# An antibody Fv against a bacterial IS200-like transposase domain

The starting design was an antibody Fv modelled with its VH and VL loops spread across the helices and strands of the target, a bacterial transposase IS200-like domain-containing protein. Nothing was measured: every structure and outcome here came from computational prediction.

Target sequence: MNKNFATNRRSIRLPGFDYSEYGYYFVTICTYNREPLFGEIINGKIKLNDAGRIVFDEWNNTANIRKNVELDIFTVMPNHFHAIIKINRPVGANTPNEDRAYINTPNEDRAYINTPNEDRAYINTPLQSPKNNLGAIIRGFKSATTTKINLLLNSPGVPVWQRNYYEHIVREEDELNNIRQYILENPHSWVRDENNPKNF

Starting design: VH: QVQLVQSGSELKKPGASVKVSCKASGYLYGMDTMNWVRQAPGQGLEWMGWIEIVDEKPTYAQGFTGRFVFSLDTSVSTAYLQISSLKAEDTAVYYCARSGTVLGKKPTGIGSMDVWGQGTTVTVSS VL: DIQMTQSPSTLSASVGDRVTITCRASQSISFNLAWYQQKPGKAPKLLIYKADRLASGVPSRFSGSGSGTEFTLTISSLQPDDFATYYCQQTYSTIRTFGQGTKLEIK

Numbering is sequential along each chain and follows no antibody scheme. Binder residues carry the label VH or VL, and unlabelled residues belong to the target.

VL lay against the end of a target helix and the loop that follows it, from Ala63 to Asn68. CDR-H3 covered the next strand, around Glu70 to Ile73. CDR-H1 reached Ile73, Phe74 and Leu184, while CDR-H2 faced the helix bearing Arg53 and Phe56. Each mutant carried one substitution and was compared with the template, meaning the best design up to that point.

## VL and the turn from helix to loop

VL Phe31→Tyr was flagged as probably binding far more loosely than the template. In CDR-L1, the phenylalanine had rested against Asn64, Ile65, Arg66 and Lys67. Tyrosine adds only a hydroxyl to that ring, yet the mutant could not be placed on the target with confidence, so there were no reliable new contacts to explain the loss.

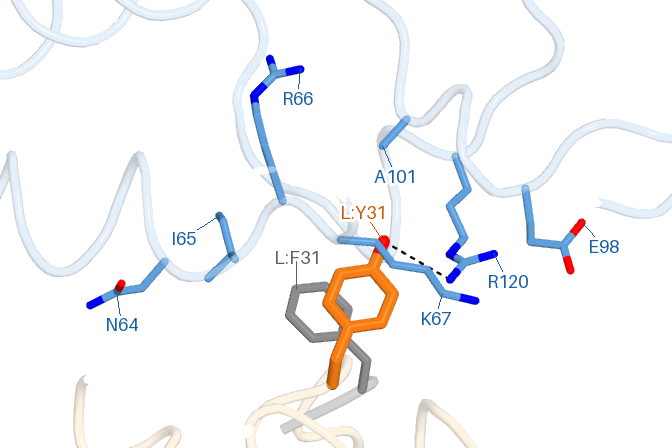
VL Phe31→Tyr near Asn64, Ile65, Arg66 and Lys67, with the old side chain in gray, the new one in orange and target residues in blue. Only one of the repeated predictions is pictured each time, with dashes for its possible hydrogen bonds; the description keeps to bonds found in a majority of the models.

The prediction for VL Lys50→Arg placed it far below the template. This CDR-L2 lysine had hydrogen-bonded to the backbone of Ala63, Arg66 and Val69, and the mutant had no dependable binding arrangement. A lysine's compact ammonium group can donate to carbonyl oxygens in several directions. Arginine keeps the charge but spreads it over a broad, flat group, which may not have matched their spacing.

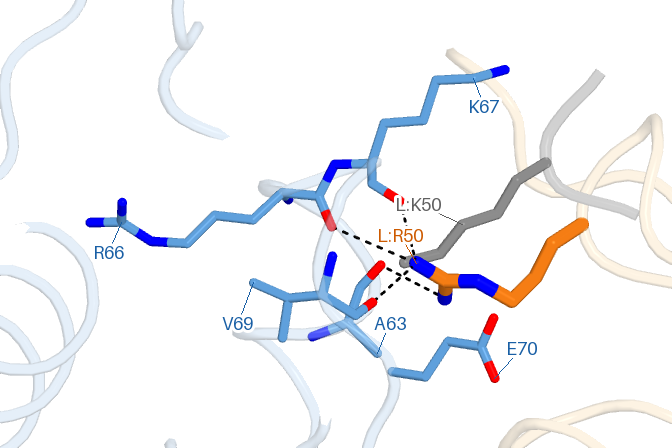
VL Lys50→Arg with target Ala63, Arg66, Lys67, Val69 and Glu70.

With VL Lys50→Ser, the complex was expected to be much less stable than the template's. Its geometry was again uncertain. Serine can form hydrogen bonds, but it is short and uncharged, and probably could not reach the backbone groups that lysine had drawn together.

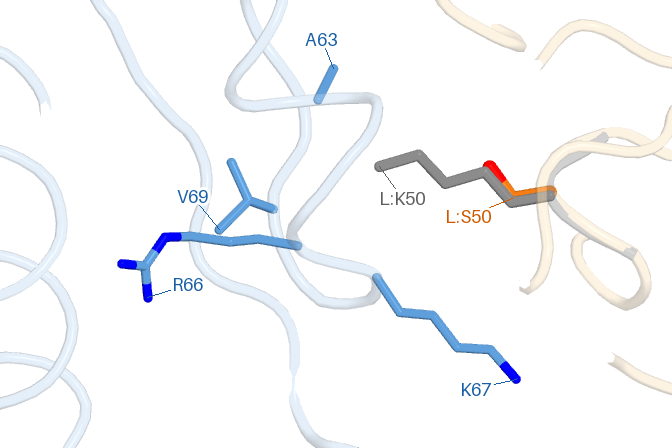
VL Lys50→Ser, overlaid on the earlier design's pose, beside Ala63, Arg66, Lys67 and Val69.

Set against the template, VL Arg53→Glu came out worse in predicted binding. The CDR-L2 arginine had hydrogen-bonded to Asn68 and leaned on Asn88. Glutamate formed a salt bridge with Lys67 instead, but also sat close to the like charge of Glu70. VL Tyr49 lost its hydrogen bond and packing with Glu70, and VH Lys105 lost its backbone hydrogen bond to Arg180. The new ion pair apparently did not pay for the repulsion and the broken contacts.

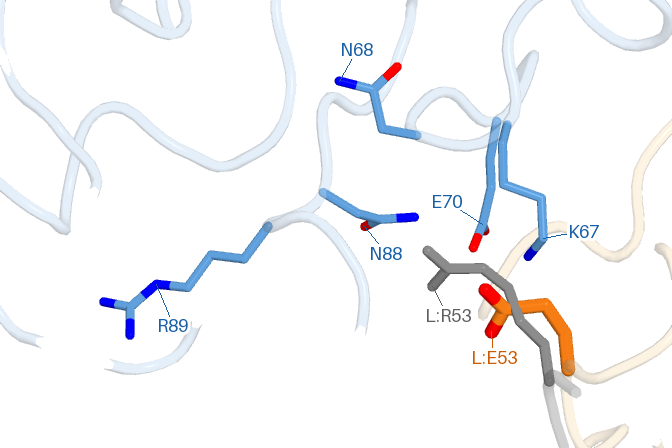
VL Arg53→Glu among Lys67, Asn68, Glu70, Asn88 and Arg89 of the target.

With VL Lys50→Leu, the binder was predicted to hold the target far less firmly. No trustworthy placement emerged. Leucine offers hydrocarbon bulk, but its side chain cannot donate to a carbonyl. Taken with arginine and serine, this suggested that the site needed lysine's reach, charge and small polar tip together.

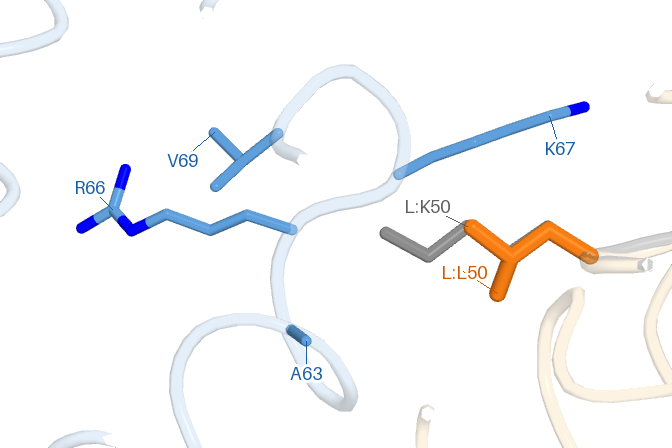
VL Lys50→Leu superimposed on the earlier design's pose, with Ala63, Arg66, Lys67 and Val69.

Applied to the template, VL Phe31→Gln strongly disfavored binding in the model. The stretch from Asn64 to Lys67 is largely polar, so an amide might seem a natural partner, but the mutant found no convincing way to sit. Polar residues also present flat peptide groups and methylene chains, and these may have been what suited the phenyl ring.

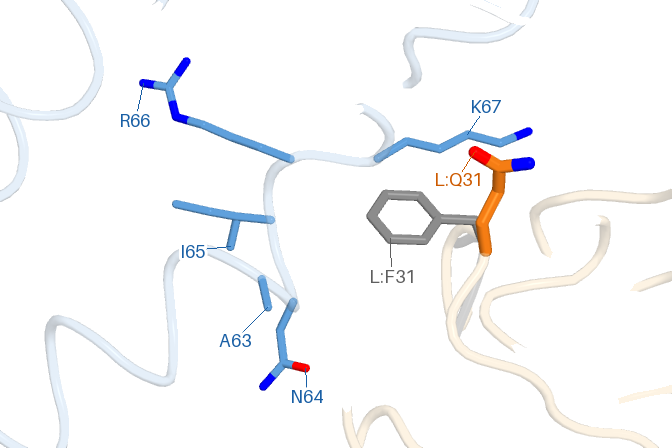
VL Phe31→Gln, placed on the earlier design's pose, alongside target residues Ala63 to Lys67.

## The VH loops along the strand and neighboring helices

VH Tyr29→Phe was marked as likely to bind much more loosely than the template. The CDR-H1 tyrosine had lain against Ile73 and Leu184, whereas phenylalanine kept no consistent contact with the target. VH Leu28 moved against Leu184, and VH Val102 lost touch with Asp72. The tyrosine had shown no hydrogen bond to the target, so the contacts did not reveal why its hydroxyl mattered. It may have helped position the loop.

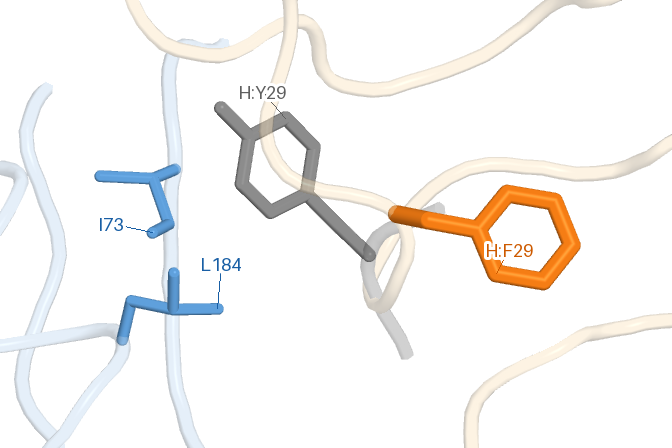
VH Tyr29→Phe with target Ile73 and Leu184.

VH Lys106→Glu ranked below the template in computed binding. This CDR-H3 lysine had only grazed Arg180, and glutamate gained a salt bridge with Lys86. However, VH Thr101 lost its hydrogen bond to the Asp72 backbone, and VH Val102 lost its packing against the same residue. The added charge pair seems to have come at the expense of the loop's fit along the strand.

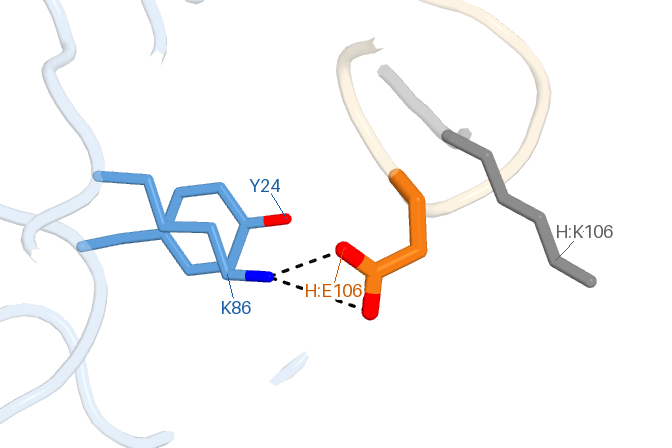
VH Lys106→Glu near Tyr24 and Lys86 of the target.

Once the binder acquired VH Ile110→Gln, the complex was predicted to be more stable. In CDR-H3, isoleucine had made nonpolar contact with Ala63 and Leu71. Glutamine lay against Glu70 and hydrogen-bonded to the Leu71 backbone, while VL Lys50 gained a backbone hydrogen bond to Lys67. An exposed strand can offer unpaired backbone groups, which an amide can satisfy and a hydrocarbon cannot, and this plausibly explained the gain. The mutant became the template.

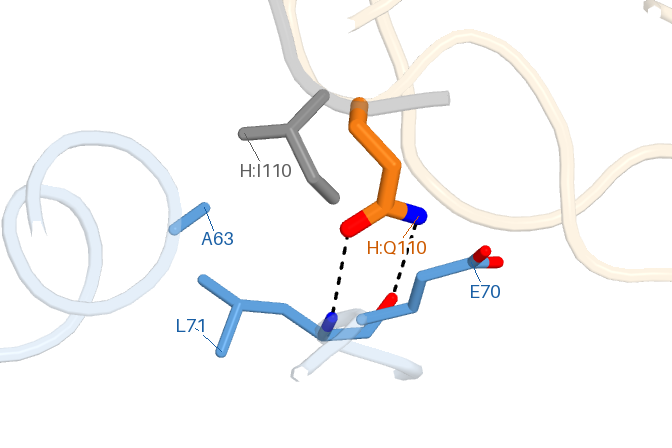
VH Ile110→Gln with target Ala63, Glu70 and Leu71.

Compared with this new template, VH Val54→Ile gave better predicted binding. The CDR-H2 valine had touched Leu48 and Phe56. Isoleucine, larger by one carbon, kept only Phe56, and VH Val102 settled against Ile73. A snugger hydrophobic fit on the aromatic ring was possible, though the contacts alone did not establish it. This substitution was carried forward alongside VH Gln110.

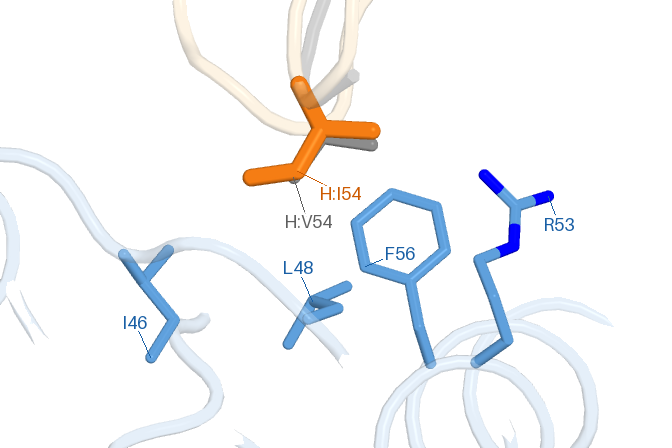
VH Val54→Ile beside Ile46, Leu48, Arg53 and Phe56 of the target.

## CDR-L1 and CDR-H1 on either side of the strand

With VL Phe31→Met, the modelled binder held the target much less firmly than the template did. The phenyl ring's contacts from Asn64 to Lys67 gave way to a complex too uncertain to interpret. Methionine is hydrophobic but flexible and has no flat face, so nonpolar character alone appeared insufficient here.

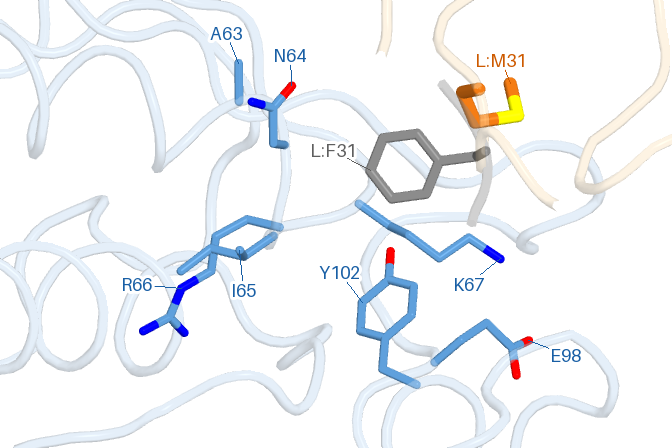
VL Phe31→Met with the target segment Ala63 to Lys67, Glu98 and Tyr102.

Applied to the current template, VL Phe31→Tyr was again predicted to disfavor binding strongly. This time the contacts could be read. Tyrosine hydrogen-bonded to the backbone of Ala63, Arg66 and Lys67 and still lay against the latter two, but gave up the packing with Asn64 and Ile65. Elsewhere, VH Thr101 met Asp72, VH Gln110 met Leu71 and VL Arg53 met Glu70, while VH Val102 left Ile73. The hydroxyl may have pulled the ring from its seat, or competed with VL Lys50 for the same backbone groups. Extra hydrogen bonds did not ensure a better design.

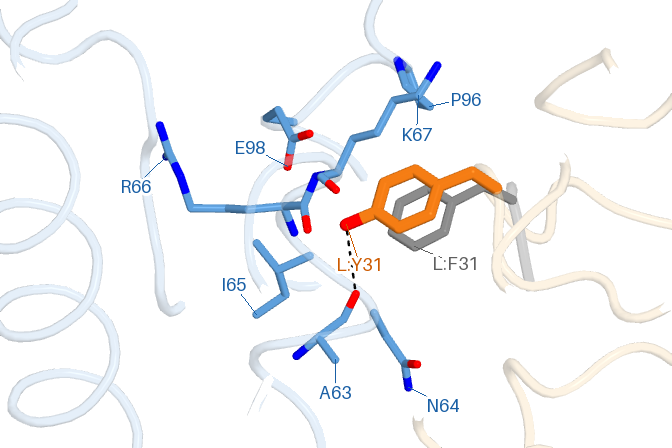
VL Phe31→Tyr with target Ala63 to Lys67, Pro96 and Glu98.

VH Tyr29→Phe, also repeated on the current template, was flagged as probably a far weaker binder. As before, the ring lost its hold on Ile73 and Leu184, VH Leu28 moved onto Leu184, and VH Val102 parted from Asp72. New contacts of VH Thr101 with Phe74 and VH Gln110 with Leu71 did not compensate. Seeing the same shift in two backgrounds supported the idea that the hydroxyl helped keep this ring in place.

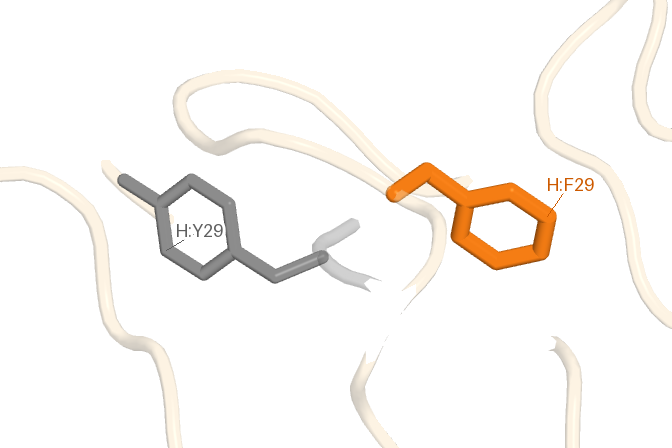
VH Tyr29→Phe, with the old binder overlaid on the new pose and no target residue near enough to be drawn.

The calculation put VL Phe31→Trp well below the template, a large predicted loss. Tryptophan touched the same residues as phenylalanine, Asn64 through Lys67, but VL Asn32 lost its packing with Asn64 and VH Pro107 lost contact with Glu70. The larger ring may have nudged neighboring parts of the interface apart. Since polar, flexible and larger aromatic replacements had all fared badly, the site seemed to select for the size and shape of a plain phenyl ring.

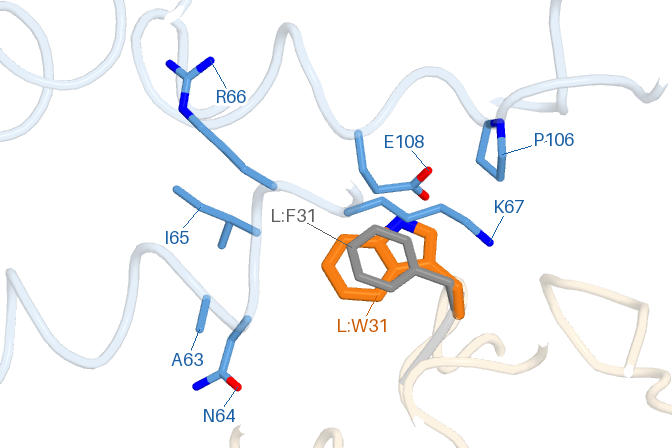
VL Phe31→Trp, with the old binder overlaid on the new pose, near Ala63 to Lys67, Pro106 and Glu108.

## Around the Arg53 helix and Asn64

Given VH Asp55→Glu, the complex was expected to be less stable than the template's. The CDR-H2 aspartate had formed a salt bridge with target Arg53. Glutamate kept it and added a hydrogen bond to the Leu48 backbone. VH Glu52 moved away from the like-charged Asp57, VH Thr101 touched Asp72, and VL Arg53 reached Val91 and the Arg89 backbone. These changes looked favorable and did not account for the result, although a longer side chain does lose more freedom when fixed in place.

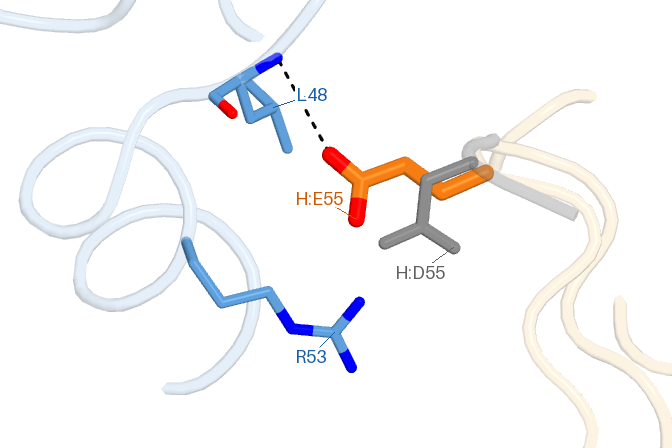
VH Asp55→Glu with target Leu48 and Arg53.

Relative to the template, VL Asn32→Trp was computed to bind worse. The CDR-L1 asparagine had rested against Asn64. Tryptophan covered both Ala63 and Asn64 and hydrogen-bonded to the latter, and VH Tyr27 and VH Thr101 gained contacts farther away. But VL Lys50 lost its bond to the Ala63 backbone, VL Tyr49 slipped off Glu70, and VH Val102 left Ile73. The bulky indole probably gained its surface by disturbing its neighbors, including the sensitive lysine.

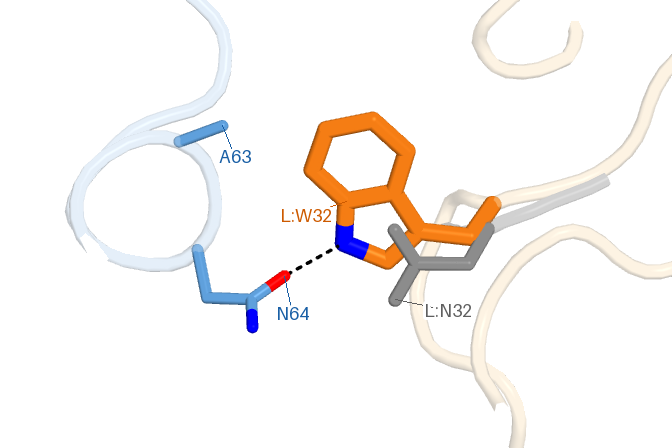
VL Asn32→Trp beside Ala63 and Asn64 of the target.

With VH Met31→Gln, the binder was predicted to hold the target more firmly. In CDR-H1, methionine had nestled against Phe56, Ile73 and Phe74. Glutamine, of similar length, kept both phenylalanine contacts and traded Ile73 for hydrogen bonds to the backbone of Asp72 and Phe74. A salt bridge between VH Lys105 and Glu173 disappeared, but the balance was favorable. As at VH position 110, an amide seemed to suit the strand's exposed backbone, and the substitution was kept.

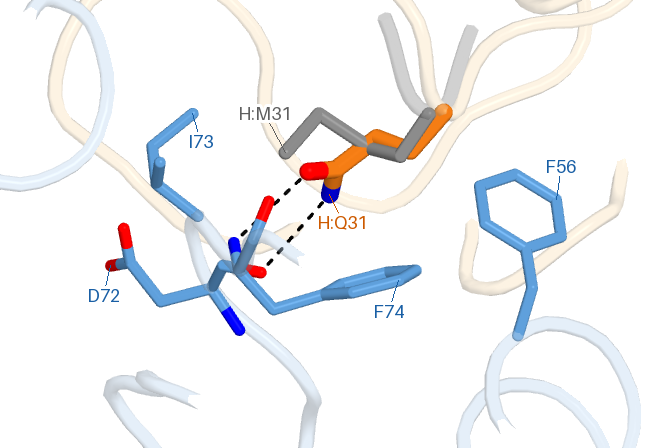
VH Met31→Gln with target Phe56, Asp72, Ile73 and Phe74.

## What the target asks of a binder

The best design combined VH Ile110→Gln, VH Val54→Ile and VH Met31→Gln, with VL unchanged. It was predicted to bind far better than the starting design, and its interface was modelled with confidence.

Final design: VH: QVQLVQSGSELKKPGASVKVSCKASGYLYGQDTMNWVRQAPGQGLEWMGWIEIIDEKPTYAQGFTGRFVFSLDTSVSTAYLQISSLKAEDTAVYYCARSGTVLGKKPTGQGSMDVWGQGTTVTVSS VL: DIQMTQSPSTLSASVGDRVTITCRASQSISFNLAWYQQKPGKAPKLLIYKADRLASGVPSRFSGSGSGTEFTLTISSLQPDDFATYYCQQTYSTIRTFGQGTKLEIK

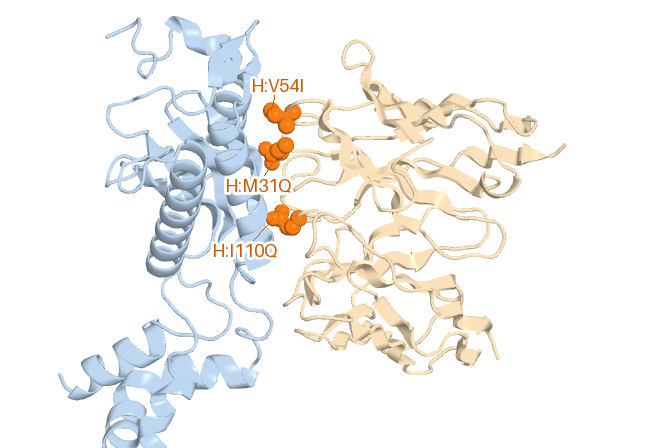
The whole final complex, with the target in pale blue, the binder in pale orange and the side chains that differ from the start as orange spheres.

The predictions favored glutamine at VH positions 31 and 110, where it could lie against target side chains while hydrogen-bonding to the backbone of the Leu71 to Phe74 strand. Beside these, they favored isoleucine at VH 54 against Phe56, tyrosine at VH 29 against Ile73 and Leu184, and the shorter acid, aspartate, at VH 55 opposite target Arg53.

At the turn from Ala63 to Val69, the predictions favored an exact fit: a plain phenyl ring at VL 31 and a lysine at VL 50 to engage the backbone. Every replacement tried at these two positions carried a large predicted penalty. They also favored keeping the small asparagine at VL 32 and the arginine at VL 53.

The changes they disfavored were added bulk near Ala63 and Asn64, loss of the VH Tyr29 hydroxyl, and glutamate at VL 53 or VH 106, where a new salt bridge came with broken contacts elsewhere. In these models, a new interaction was worth having only if the surrounding interface could accommodate it.